Researcher: The target is profilin from Streptomyces, with this sequence: MTDWQSYVDDDLSGDLLTAAVIIDATDGATLAHSNGYGLKAGEGAAIIGKFETPVKAHVEGVAVNGVTYKVVEADERSIYGKNGDTGVALARTSTAIVIGYYNGQQPELARMLVDKVASYLV

The starting nanobody is: DVQLVESGGGLVQAGGSLRLSCAASGFPISTDDMYWGRQAPGKGREWVSGINLVTGLTAYASSVKGRFTISRDNAKNTLYLQMNNLKPEDTALYYCARLAPPHHGFGYWGQGTQVTVSS

A model of the two together, with the target as the first chain:
């Protein structure tokens, strides 16, 4: 049995990310989340659709916890978005989507962390 | 036992260079993502660089990109940070860290090496 919350609390909770969410890769249901960072209704399913059709992510952005991020990169495995000084990195596996929130100018490091944790969730 | 020992810090004038070393024992550095972080007095921890074990891709905070270079020597089990064009705001305790999922996070890190940049 996978302890999803432990990944959020222990591995995704460094100074590199402000918060994290893990959702089911098939139905978008929240598996774990940082306190105060749950997804809004419909956002999980919308995220799945944008991984399936990355052009849609570029056109519409990606909404996470009620905030729409402008997508700067997207493919079938990764979506990276910005909203002002904040950003979000999303990594998709066969079982889960890992979502990391960051502030400031460290998107490369945030993506690297999110990708690493996602690699344990396959 | 996992140990990380940083060295190479010191006092340097602005514009100067230093190379930091992080000697790892208890695990091969080729098997994990490795990071350099720093902490200035009275400030929170800042991650400045990382290296991905699978791809070899490097990542940098915007404040150091173009000036700092992360690398590793797998034969010596040592991580490096080449720091060029140093600025007073780079003054900090620098430490290397190993990200260790599941559940250990950045739980493996060294004592650090002090870098002081004079104006």
């Amino acid at each position: 049995m996978t302890d999803w919350q432990s990944y959020v609390d222990d591995d995704l909770s460094g100074d590199l990310l402000t918060a994290a969410v893990i959702i089911d890769a098939t139905d978008g249901a929240t598996l774990a989340h940082s306190n105060g960072y749950g997804l809004k209704a419909g956002e999980g399913a919308a995220i799945i659709g944008k991984f399936e059709t990355p052009v849609k992510a570029h056109v519409e952005g990606v909404a996470v916890n009620g905030v729409t991020y402008k997508v700067v990169e997207a493919d079938e495995r990764s979506i990276y978005g910005k909203n002002g000084d904040t950003g979000v990195a999303l990594a998709r596996t066969s079982t889960a989507i890992v979502i990391g929130y960051y502030n400031g100018q460290q998107p490369e490091l945030a993506r690297m962390l999110v990708d690493k944790v996602a690699s344990y969730l396959v | 036992d996992v140990q990380l020992v940083e060295s190479g810090g010191g006092l340097v004038q602005a514009g100067g260079s230093l190379r930091l070393s992080c000697a790892a024992s208890g695990f091969p550095i080729s098997t994990d993502d490795m990071y350099w972080g720093r902490q200035a007095p009275g400030k929170g921890r800042e991650w400045v660089s990382g290296i991905n074990l699978v791809t070899g891709l490097t990542a940098y905070a915007s404040s150091v990109k173009g000036r700092f270079t992360i690398s590793r020597d797998n034969a010596k089990n040592t991580l490096y940070l080449q720091m060029n064009n140093l600025k007073p705001e780079d003054t900090a305790l620098y430490y290397c860290a190993r990200l260790a999922p599941p559940h250990h996070g950045f739980g493996y890190w060294g004592q650090g090496t002090q870098v002081t940049v004079s104006s």

How does it sit?

Modeller: The structures and outcomes are all computed, not measured, with each effect judged by comparing predicted interfaces. Numbering runs sequentially along each chain, without an antibody scheme.

The binder's CDR3 loop lies against target helix residues S6, Y7, L113, K116 and Y120, and its backbone at positions 103 to 105 hydrogen-bonds to target D11. CDR1 and CDR2 cover target L109 and M112. In the framework, R45 and K65 form salt bridges with target D15 and E108, respectively.

Researcher: The first round changes P to E at position 102 and H to Y at position 103, in CDR3. What happens?

Modeller: Predicted binding is much weaker. Binder P102 rests against target Y7 and Y120, and H103 hydrogen-bonds to target S6, but the variant cannot be placed reliably. Trading a rigid ring for a charge beside two aromatics may be costly, though either replacement could be responsible.

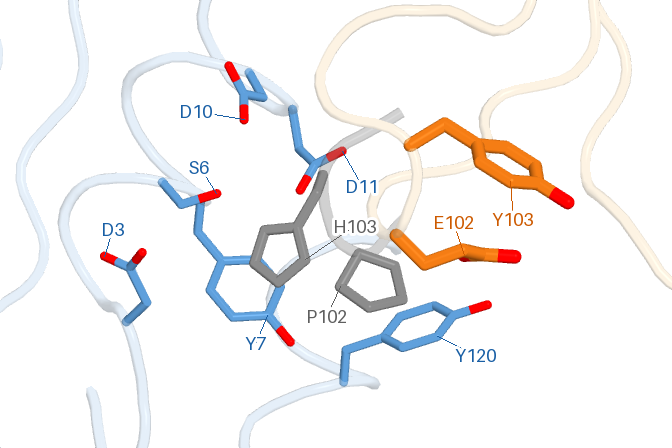
P to E at position 102 and H to Y at position 103, overlaid on the earlier pose, with old side chains gray, new ones orange and target residues, including S6, Y7 and Y120, blue. Only one of the repeated predictions is pictured each time, with dashes for its possible hydrogen bonds; the text follows the consensus of the predictions, so the two can differ.

Researcher: And P to L at position 101, in the same loop?

Modeller: That gives stronger predicted binding. The proline touches target K116 and Y120; leucine keeps both and also reaches D11 and V117. Its longer hydrophobic side chain probably fills the space between the helices better. This becomes the best design so far, and L101 is carried forward.

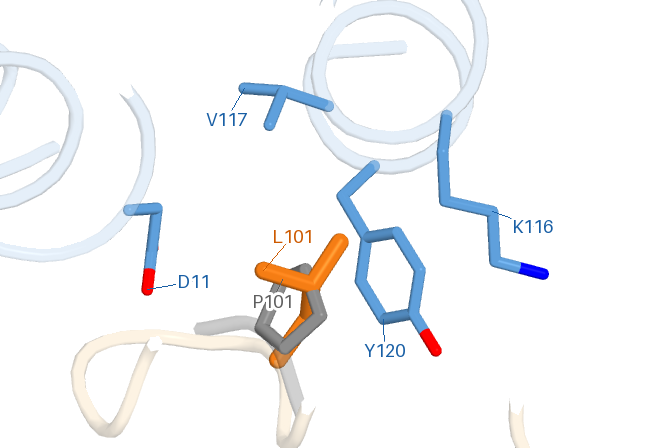
P to L at position 101, with target D11, K116, V117 and Y120.

Researcher: What about D to W at position 33 in CDR1, with G to L at position 50 in CDR2?

Modeller: Predicted binding is far weaker than for the best design so far. Binder D33 forms a salt bridge with target K116, while G50 only grazes target L109 and M112. The variant has no dependable pose. Lost charge pairing and crowding are both plausible causes.

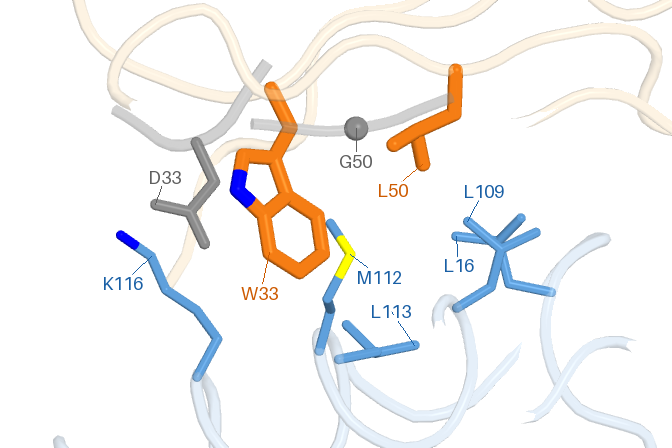
D to W at position 33 and G to L at position 50, near target L109, M112 and K116.

Researcher: Next is A to W at position 59 in CDR2, plus H to N at position 103.

Modeller: The pair makes predicted binding much weaker. Binder A59 fits against target E108, L109 and M112, and tryptophan loses E108. Asparagine keeps the backbone bond to target D11 but gives up histidine's packing against S6 and Y7. Binder W47 gains contact with target L109, yet Y60 and K65 lose contacts with target E108, and S62 loses its backbone bond to target Q105. The tryptophan may be displacing the framework.

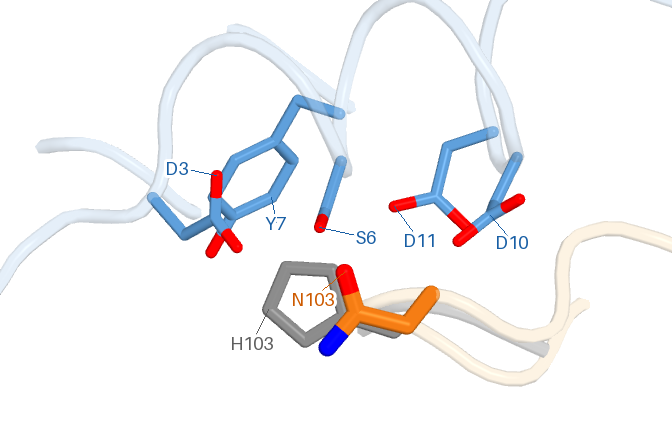
H to N at position 103, with target S6, Y7 and D11.

Researcher: How do N to V at position 52 and L to Y at position 53 fare, in CDR2?

Modeller: Binding is predicted to be much weaker. In the best design so far, N52 only brushes target M112, and L53 target K116. With such light contacts and no trustworthy pose for the variant, the drop is unexplained.

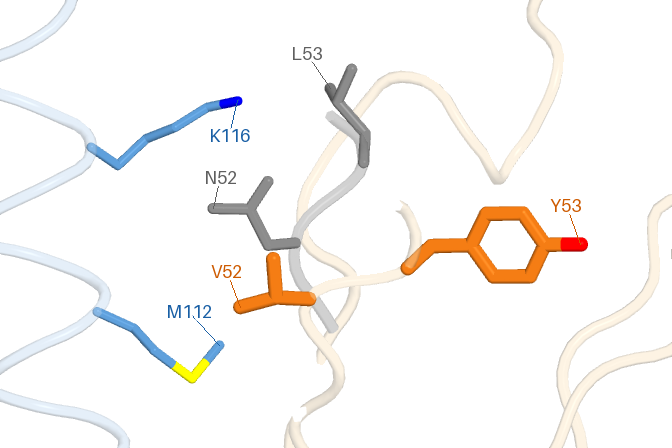
N to V at position 52 and L to Y at position 53, beside target M112 and K116.

Researcher: And D to E at position 33, with H to N at position 103?

Modeller: Far weaker predicted binding follows, and the variant's placement is uncertain. Glutamate keeps the charge, but its length may suit the salt bridge to target K116 less well. Asparagine also lacks the ring that lies against target S6 and Y7. The effects cannot be separated.

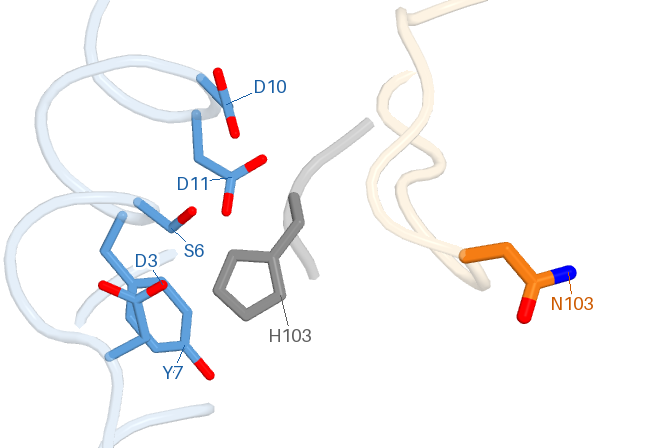
H to N at position 103, overlaid on the earlier pose near target S6, Y7 and D11.

Researcher: What of L to I at position 57 in CDR2, with L to K at position 101?

Modeller: This round leaves predicted binding much weaker. Either residue at 57 hardly meets target M112. Lysine at 101 loses leucine's packing and merely skims target D11, while binder P102 loses target Y7. A positive charge is probably unwelcome between target K116 and hydrophobic V117, though it is not tested alone.

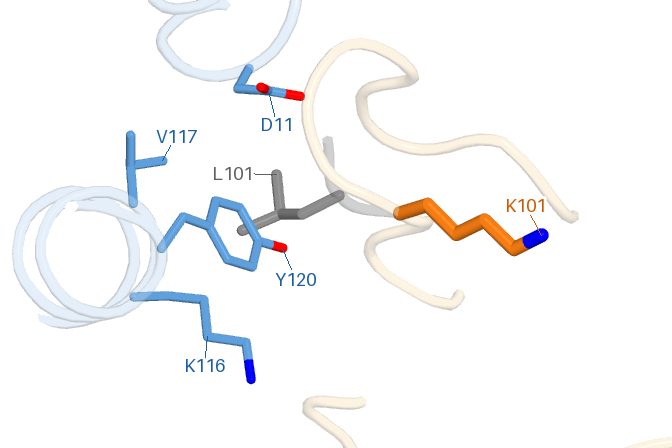
L to K at position 101, with target D11, K116, V117 and Y120.

Researcher: Suppose CDR3 takes L to F at position 99 and L to F at position 101.

Modeller: Predicted binding becomes much weaker. Both leucines touch target K116, and neither phenylalanine does, although F99 retains target L113 and F101 retains target D11, V117 and Y120. Flat rings may fit this helix less well than branched side chains.

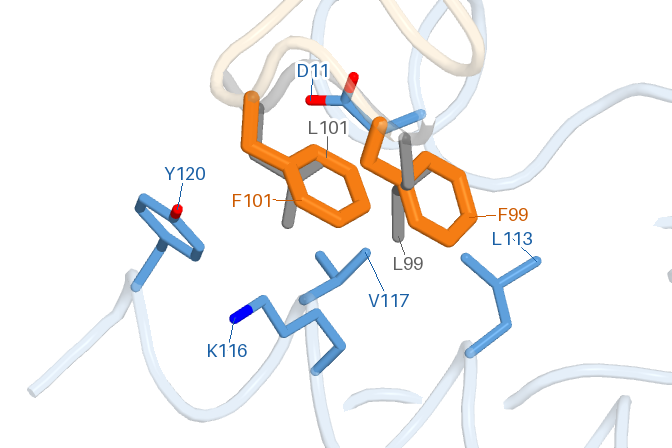
L to F at positions 99 and 101, with target L113, K116, V117 and Y120.

Researcher: What does G to Y at position 105 do, further along CDR3?

Modeller: It makes predicted binding far weaker. Glycine's backbone hydrogen-bonds to target D11, whereas tyrosine makes no consistent contact. New packing between binder D33 and target M112 does not compensate. The loop probably needs glycine's small size or flexibility here.

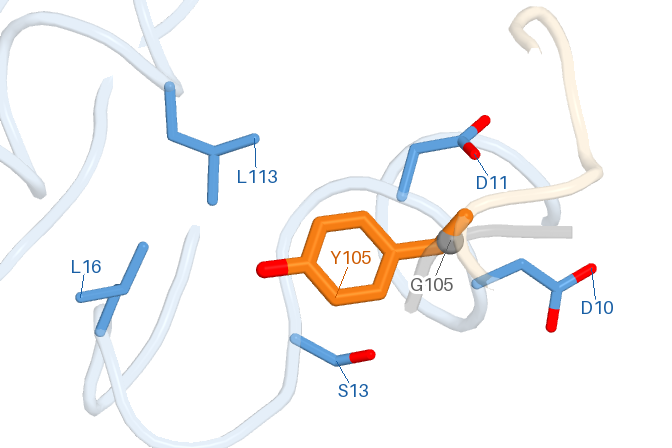
G to Y at position 105, near target D10, D11 and S13.

Researcher: And A to M at position 59, alone?

Modeller: Much weaker binding is predicted. Methionine touches target E108 and M112 but loses L109. Binder Y60 also loses its backbone bond to target E108, and K65 its packing there. The tryptophan variant shares those framework losses, suggesting that a small residue lets this region sit close.

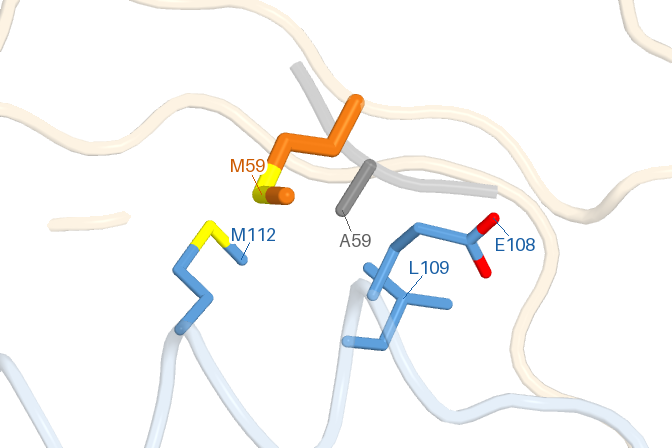
A to M at position 59, with target E108, L109 and M112.

Researcher: How about Y to F at position 35 in CDR1, with T to Y at position 58 in CDR2?

Modeller: Predicted binding is weaker. Phenylalanine preserves the packing against target L109 and M112, while position 58 loses a faint contact with target E108. The missing hydroxyl at 35 or added bulk at 58 could matter, but the contacts do not settle it.

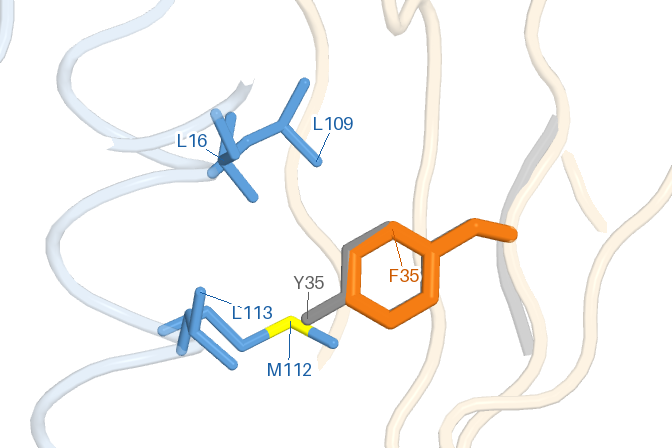
Y to F at position 35, with target L16, L109, M112 and L113.

Researcher: What follows from H to G at position 104, in CDR3?

Modeller: The result is weaker predicted binding. The backbone bond to target D11 survives, binder H103 gains a hydrogen bond to that aspartate, and binder D33 gains contact with target M112. However, binder L99 loses target L113, perhaps because glycine loosens the loop.

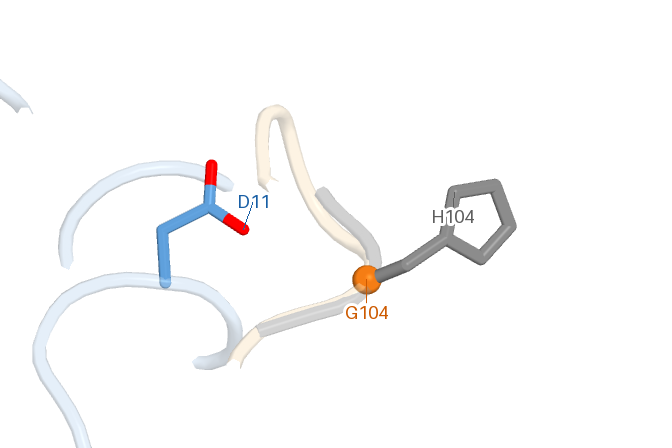
H to G at position 104, beside target D11.

Researcher: And H to K at position 103?

Modeller: Predicted binding is far weaker. Histidine lies against target S6 and Y7 and bonds through its backbone to D11; the lysine variant has no reliable pose. Despite the nearby target aspartates, a flexible positive side chain seems a poor substitute for that ring.

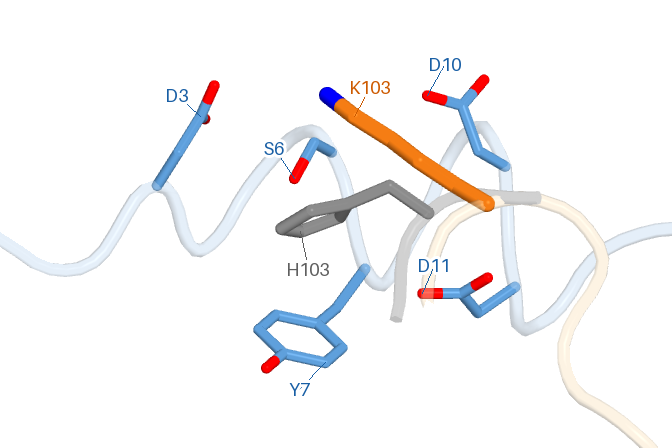
H to K at position 103, with target D3, S6, Y7, D10 and D11.

Researcher: What about I to V at position 51, in CDR2?

Modeller: Predicted binding is essentially unchanged. Both residues only graze target M112, so one methyl group seems to matter little. The best design so far keeps I51.

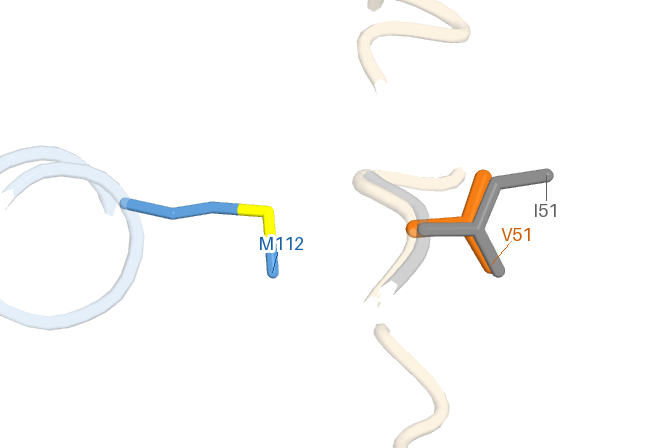
I to V at position 51, near target M112.

Researcher: And N to D at position 52, with L to N at position 53?

Modeller: Together they make predicted binding stronger. Marginal contacts with target M112 and K116 give way to a salt bridge from binder D52 and a hydrogen bond from N53, both to K116. Polar partners plausibly suit that lysine better than the earlier valine and tyrosine, though neither replacement can be credited alone. Both are kept.

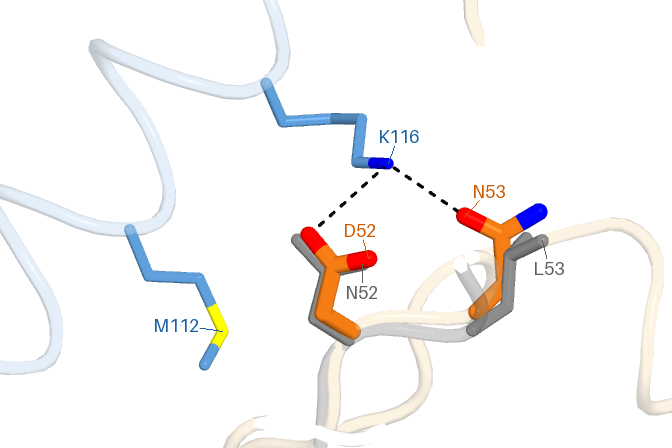
N to D at position 52 and L to N at position 53, with target M112 and K116.

Researcher: Which design ranks highest overall?

Modeller: The one carrying D52, N53 and L101. Its predicted binding is much stronger than the starting design's, and its interface is confidently modelled. Its sequence is: DVQLVESGGGLVQAGGSLRLSCAASGFPISTDDMYWGRQAPGKGREWVSGIDNVTGLTAYASSVKGRFTISRDNAKNTLYLQMNNLKPEDTALYYCARLALPHHGFGYWGQGTQVTVSS

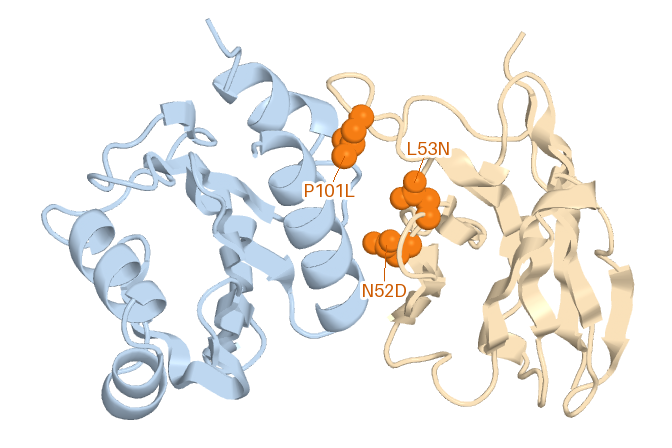
The whole final complex, with the target pale blue, the binder pale orange and side chains differing from the start as orange spheres.

Researcher: So what does this target want from a binder?

Modeller: The predictions favor acidic and polar partners around target K116, supplied by binder D33, D52 and N53. They favor leucines at 99 and 101 against the same helix, with P102 and H103 beside target Y7 and glycine at 105 helping the backbone reach target D11. Binder Y35 covers target L109 and M112, while small A59 appears to preserve the framework's contacts with target E108. Binder R45 and W47 add a salt bridge and packing at target D15.

They disfavor bulk at binder positions 59 and 105, glycine at 104, and every tested replacement of H103, though only lysine is tested alone there. Lysine or phenylalanine at 101 also looks worth avoiding, on the evidence of paired replacements.